Biochemist: Exposed strands pose a double problem: their polar backbone needs hydrogen-bond partners, while their greasy side chains need cover. Here a nanobody faces such a site on a DUF4136 domain-containing protein from Pseudomonas.

The target is: MSIYGMSVRDANEVETLGMSDFTLSKLAQVIIPASNSTGQGLRSDYIELDVPGYDPATCFVTIVPRVYAQYEQPGYFDGWGCVPVYRDLGGTKIAIYTYTNRRFATGVGGNYRDEWISSVVESVVEVVRVM

The starting nanobody is: QVQLQESGGGLVQAGGSLRLSCAASGRTSSINTMGWFRKAPGKEREFVAAIFLKGDSTYYADSVKGRFAFSRDNAKNTVYLQMNSLKPEDTAVYYCVADDAKVIILYRPDLYPYWGQGTQVTVSS

Here is the predicted structure of the unmutated complex.
Amino acid sequence: MSIYGMSVRDANEVETLGMSDFTLSKLAQVIIPASNSTGQGLRSDYIELDVPGYDPATCFVTIVPRVYAQYEQPGYFDGWGCVPVYRDLGGTKIAIYTYTNRRFATGVGGNYRDEWISSVVESVVEVVRVM
Amino acid sequence: QVQLQESGGGLVQAGGSLRLSCAASGRTSSINTMGWFRKAPGKEREFVAAIFLKGDSTYYADSVKGRFAFSRDNAKNTVYLQMNSLKPEDTAVYYCVADDAKVIILYRPDLYPYWGQGTQVTVSS
């Protein structure tokens, strides 16, 4: 028999977070678009979300795909589809990153080439407060 | 600066259809998303539908999915919401929204920077 509400349960229905233990509030829900592109150099940009009420001590951030796709880049890559990552910026803000910077050795001698790749599926970011 | 002008609201019987329009003007090259929220009496503003202008990906609230259809006319910077199989619970003021950021905000309508004036949709039973 399962207990419902805002419960979190493992595969054996053992409750790890139950409604009688906590109150949960959704503070924000945002869709991040899919992206499939590359370029030269390094990126440092991010999507900033300012979410009143966000505090890493009392909130969870979840990022989940809206659509699972097994192959996102026909012709070149076996793509599993990735979701963005986030970083706490302090205060009520988080950064959402939709790319990876890569550095490649170009051969013998220690020379390098910088590239970035954005290969993310359409995703939902939710900020949830636990009280 | 972006200005949004809605049109197409009105009174319709349950089961009927309406088509809302939202024309964007001003610095429209900075807009990455457009969408619709609605406000019914006694309720908070509710997400209805939105589109990423690059790539034309559309998203719908569960309550309208399959009944409402989003489209656009790129030449006129105008988006449309075709509303079919209307129900009395669809009665609300419908607001066009737009955002510079490449995100669609489903909760927290206060985070959208651009809003139209709203157009009333009334669905009689």
């Amino acid at each position: 028999m399962s207990i419902y509400g805002m419960s979190v349960r493992d595969a054996n229905e053992v409750e790890t977070l139950g409604m009688s233990d906590f109150t949960l509030s959704k503070l924000a829900q945002v869709i991040i678009p899919a992206s499939n592109s590359t370029g030269q150099g390094l990126r440092s940009d991010y999507i900033e979300l300012d979410v009143p009420g966000y505090d890493p001590a009392t909130c969870f951030v979840t990022i989940v795909p809206r659509v699972y796709a097994q192959y996102e880049q026909p012709g070149y890559f076996d793509g599993w589809g990735c979701v963005p990552v986030y970083r706490d910026l302090g205060g009520t803000k988080i950064a959402i990153y939709t790319y990876t910077n890569r550095r490649f050795a170009t051969g013998v001698g220690g020379n390098y080439r910088d590239e970035w790749i954005s290969s993310v599926v359409e995703s939902v970011v939710e900020v949830v407060r636990v009280m | 600066q972006v200005q949004l002008q809605e049109s197409g609201g009105g009174l319709v019987q349950a089961g009927g259809s309406l088509r809302l329009s939202c024309a964007a003007s001003g610095r429209t090259s900075s807009i990455n998303t457009m969408g619709w929220f609605r406000k019914a009496p006694g309720k908070e503003r509710e997400f209805v539908a939105a589109i990423f202008l690059k790539g034309d990906s559309t998203y719908y609230a569960d309550s309208v999915k399959g009944r409402f259809a989003f489209s656009r006319d790129n030449a006129k910077n105008t988006v449309y919401l075709q509303m079919n199989s209307l129900k009395p619970e669809d009665t609300a003021v419908y607001y066009c929204v737009a955002d510079d950021a490449k995100v669609i905000i489903l909760y927290r309508p206060d985070l959208y920077p651009y809003w139209g004036q709203g157009t009333q949709v009334t669905v009689s039973s």

Structural biologist: Every structure and outcome here is a computed prediction, not a measurement. Numbering is sequential along each chain. The nanobody's CDR3 makes backbone hydrogen bonds with the target strand at Q29 and I31, while its CDR2 lies against target I31, P33, R66 and E122.

Biochemist: The first trial is K102->Y in CDR3, where the lysine grazes target I31, P33 and I47. What happens?

Structural biologist: It scores about level with the start, which remains the working design. Tyrosine rests against target P33, apparently for no net benefit.

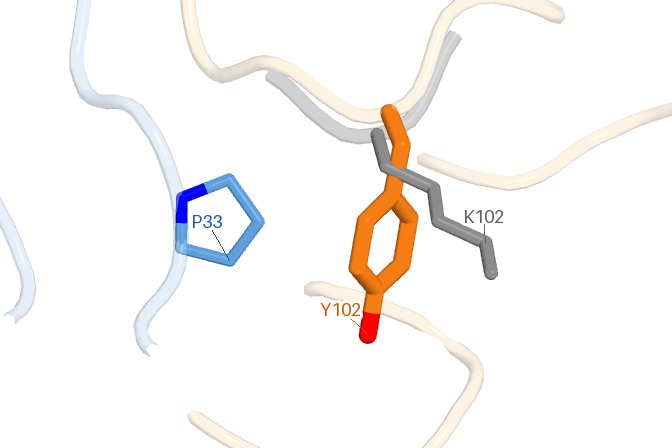
K102->Y near target P33, with the old side chain gray, the new one orange and target residues blue. Here and below, any dashes link polar atoms that lie close in one sampled model; the text counts only contacts that most of the models share.

Biochemist: What about F52->I in CDR2? The phenylalanine lies against target I31 and P33.

Structural biologist: That scores below the working design, with no reliable placement of the nanobody. A branched chain may be a poor substitute for a flat ring against proline.

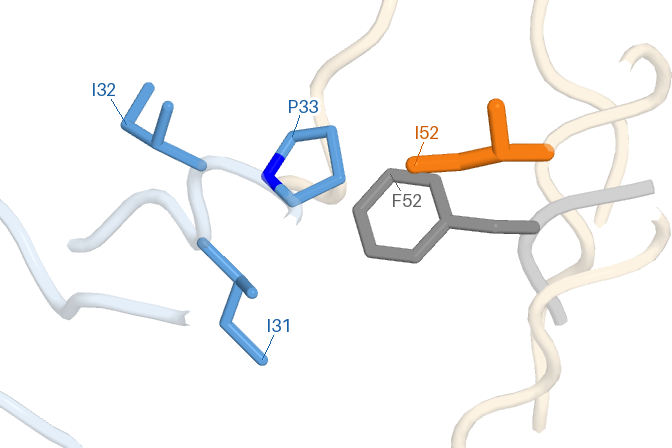
F52->I with target I31, I32 and P33.

Biochemist: V103 in CDR3 nestles against target V30 and I47. How does V103->I fare?

Structural biologist: It scores far below the working design. No trustworthy complex emerges, so the cost of one extra carbon goes unexplained.

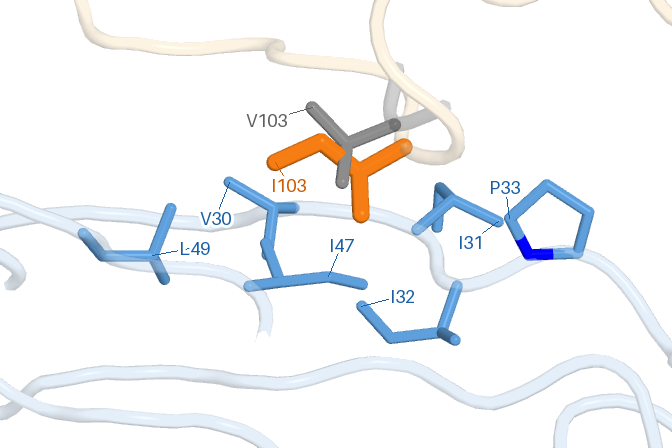
V103->I with target V30, I31, I32, P33, I47 and L49.

Biochemist: Next door, I104 touches target I31 and shares a backbone hydrogen bond with it. And I104->V?

Structural biologist: The valine version scores below the working design, and its position is uncertain. Valine keeps the strand-friendly beta branch but may cover I31 less well.

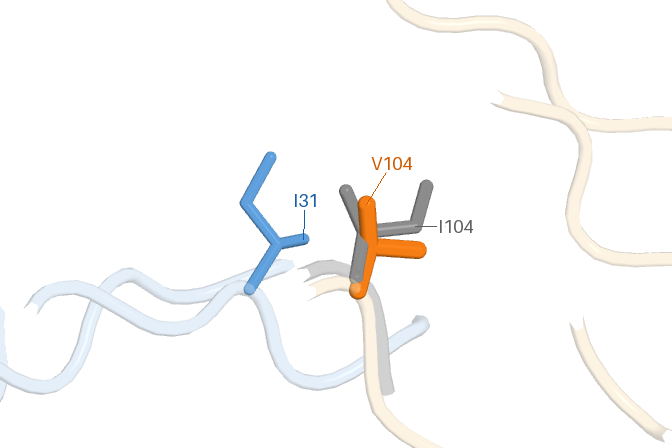
I104->V beside target I31.

Biochemist: Does I104->L, at the same contact with target I31, behave differently?

Structural biologist: It falls far below the working design, again without a dependable arrangement. Leucine is isoleucine's size but branches farther out, so shape probably matters.

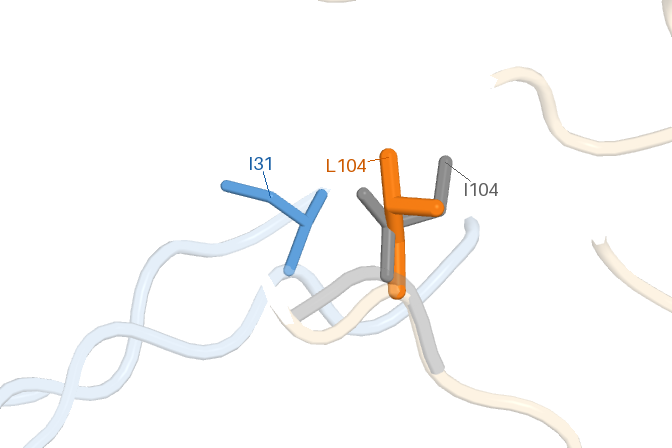
I104->L beside target I31.

Biochemist: And I104->S, putting a small polar group against target I31?

Structural biologist: Serine also scores far below, with no convincing docking. It presumably offers too little nonpolar surface.

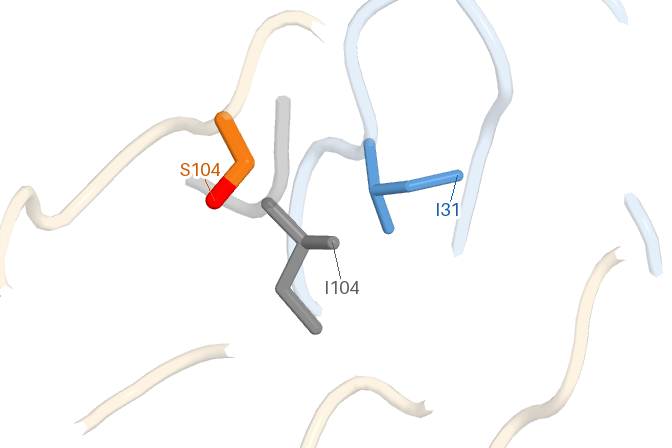
I104->S beside target I31.

Biochemist: Back to the lysine brushing target I31, P33 and I47. What does K102->G do?

Structural biologist: It scores above the start and becomes the working design. Glycine only skims target P33, so the gain may come from backbone freedom that helps neighboring residues settle.

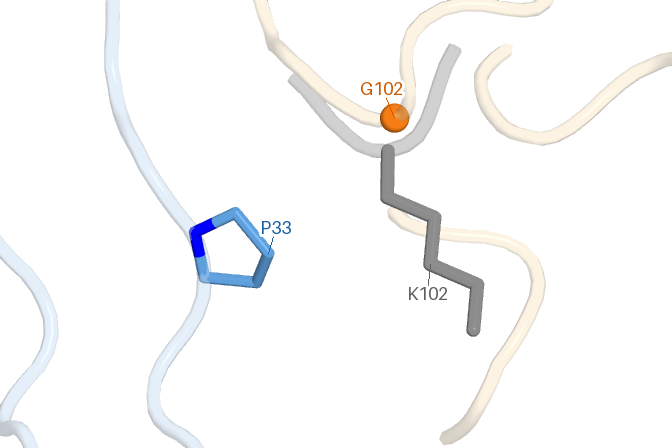
K102->G near target P33.

Biochemist: With that glycine present, the binder's V103 meets target V30, I32 and I47. What of V103->Y?

Structural biologist: This one scores below the working design. Tyrosine keeps those partners, reaches target L49 and hydrogen-bonds to the backbone of target E48, but the binder's I104 loses its side-chain contact with target I31. The ring may nudge the loop out of place.

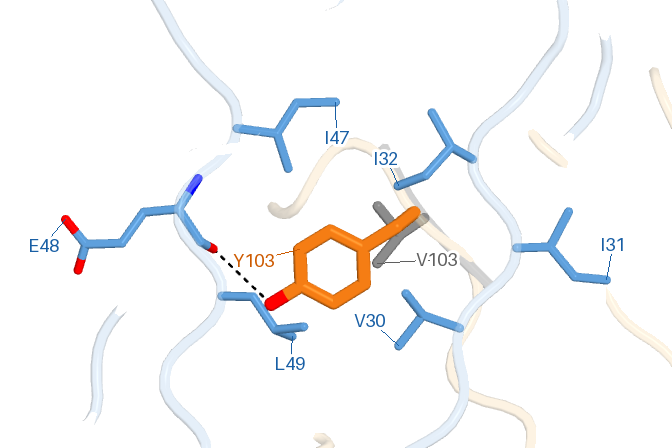
V103->Y with target V30, I31, I32, I47, E48 and L49.

Biochemist: I105 in CDR3 has only glancing contact with target Q29 and V30. How does I105->G come out?

Structural biologist: Far below the working design, and with no credible binding geometry. Such light contacts don't explain that; glycine may loosen a stretch that must stay extended to pair with the target.

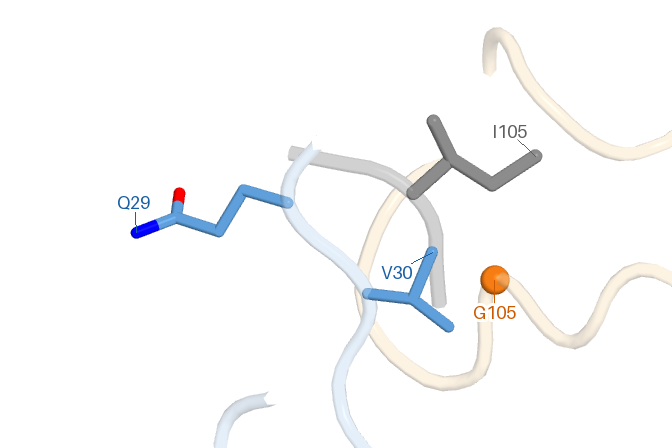
I105->G with target Q29 and V30.

Biochemist: Now I104->L comes on the G102 background, where the isoleucine still touches and hydrogen-bonds to target I31. What happens?

Structural biologist: It scores below the working design. This time leucine retains both interactions, so the contacts don't account for the loss. Isoleucine's beta branch may better support the strand.

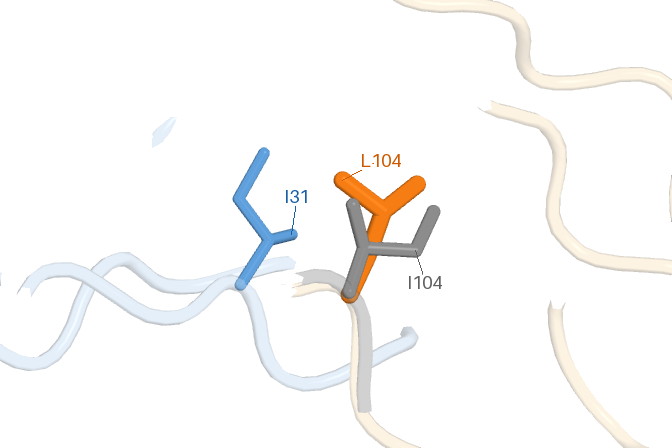
I104->L on the G102 background, beside target I31.

Biochemist: Farther along CDR3, L111 skims target A28, D50 and P52. What about L111->I?

Structural biologist: The two score about level, so leucine stays. Isoleucine brushes target A28, D50 and V51, suggesting a peripheral position that accepts either shape.

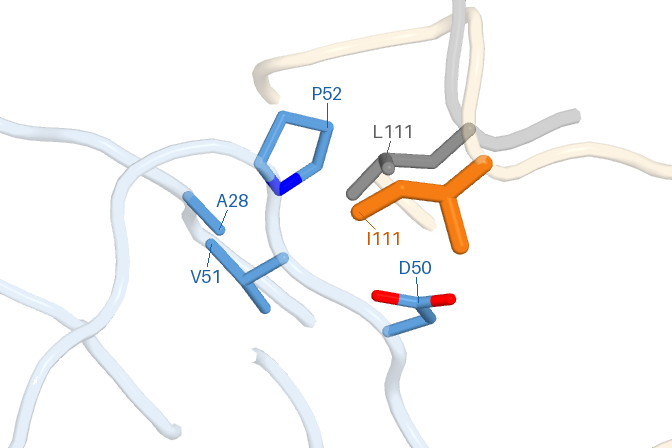
L111->I with target A28, D50, V51 and P52.

Biochemist: The binder's F52 still lies against target I31 and P33. How does F52->Y compare?

Structural biologist: Tyrosine scores above the working design and is carried forward. It rests on P33 but no longer on I31. Its more electron-rich ring may suit proline, though the contacts don't establish why it gains.

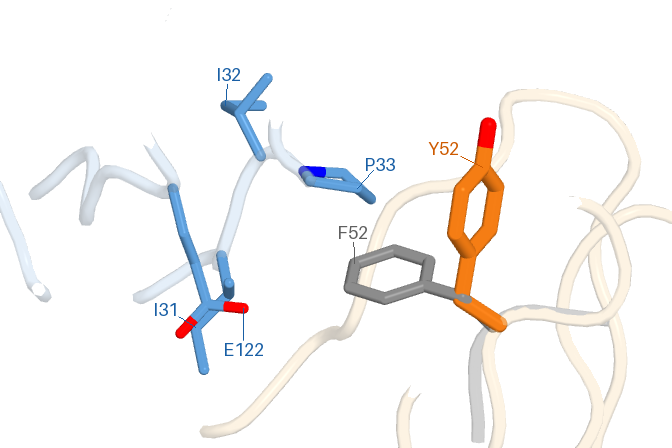
F52->Y with target I31, I32, P33 and E122.

Biochemist: Then Y52->S keeps a hydroxyl but removes the ring lying on target P33. With what result?

Structural biologist: The design scores far below the working one. Serine hardly reaches P33, which, together with the isoleucine result, suggests that the ring is what counts.

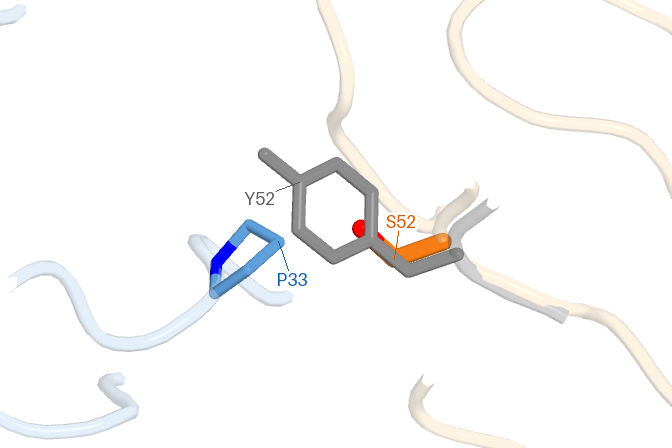
Y52->S near target P33.

Biochemist: A101 in CDR3 just grazes target I47. What does A101->R bring?

Structural biologist: It scores above the working design and replaces it. Arginine lies along I47 and hydrogen-bonds to the backbone of target E48. Its long stem and polar tip probably serve both needs of that strand.

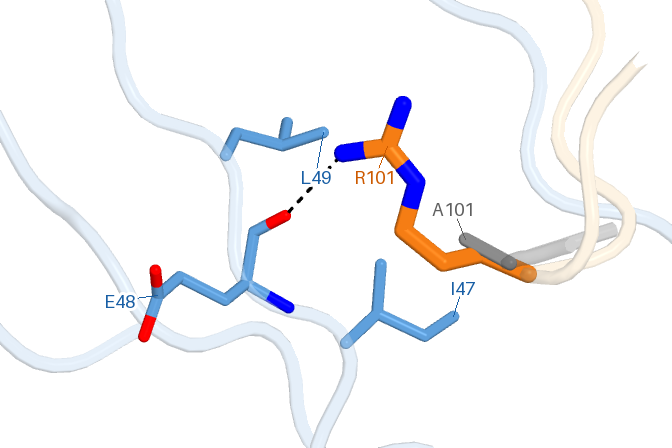
A101->R with target I47, E48 and L49.

Biochemist: L106 in CDR3 covers target Q29 and I31 and makes a backbone hydrogen bond with Q29. And L106->A?

Structural biologist: Alanine scores far below the working design. The hydrogen bond survives, but the side-chain contacts vanish. The binder's Y59 gains contact with target R66, and its R108 with target P52, without making up the loss. Backbone pairing seems to need nonpolar cover alongside it.

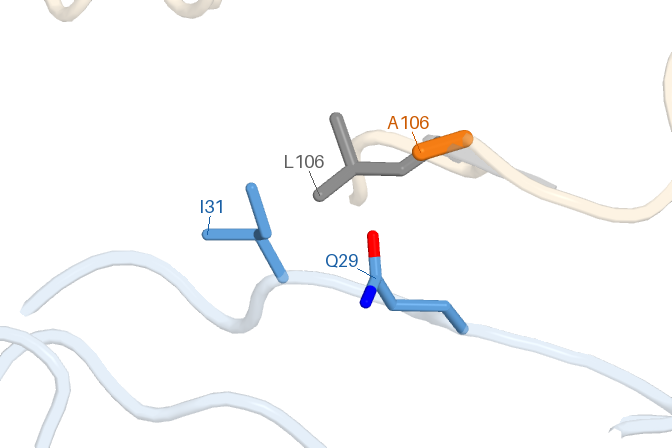
L106->A with target Q29 and I31.

Biochemist: Which design is best overall?

Structural biologist: The one carrying F52->Y, A101->R and K102->G. It scores far above the start, and its interface is predicted with confidence.

Its sequence is: QVQLQESGGGLVQAGGSLRLSCAASGRTSSINTMGWFRKAPGKEREFVAAIYLKGDSTYYADSVKGRFAFSRDNAKNTVYLQMNSLKPEDTAVYYCVADDRGVIILYRPDLYPYWGQGTQVTVSS

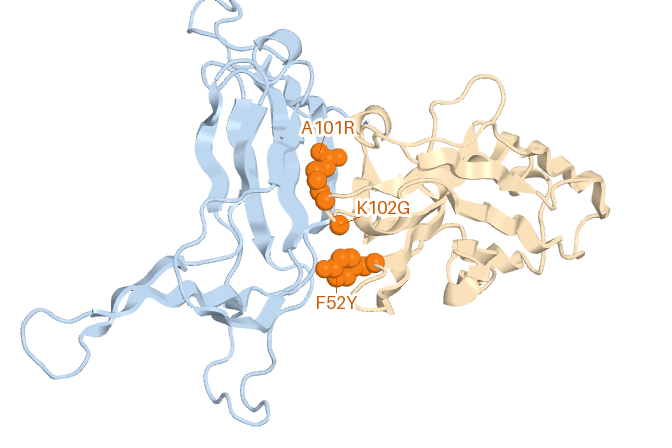
The final complex, with the target pale blue, the binder pale orange and side chains that differ from the start as orange spheres.

Biochemist: So what does this target want from a binder?

Structural biologist: The predictions favor a CDR3 paired with the target strand, through backbone hydrogen bonds from binder I104 to target I31 and from binder L106 and Y107 to target Q29. Nonpolar side chains of particular shapes complete the fit: valine at 103 against target V30, I32 and I47, isoleucine at 104 and 105, and leucine at 106.

Around that core, they favor glycine at binder 102, arginine at 101 reaching the target's E48 backbone, and an aromatic ring at 52, preferably tyrosine, on target P33. Binder Y59 hydrogen-bonds to target E122, and binder R108 to the backbone of target L27 and P52, though these positions, like Y107, go unvaried.

The predictions argue against enlarging binder 103, shrinking or reshaping 104, stripping the side chain from 105 or 106, and losing the ring at 52.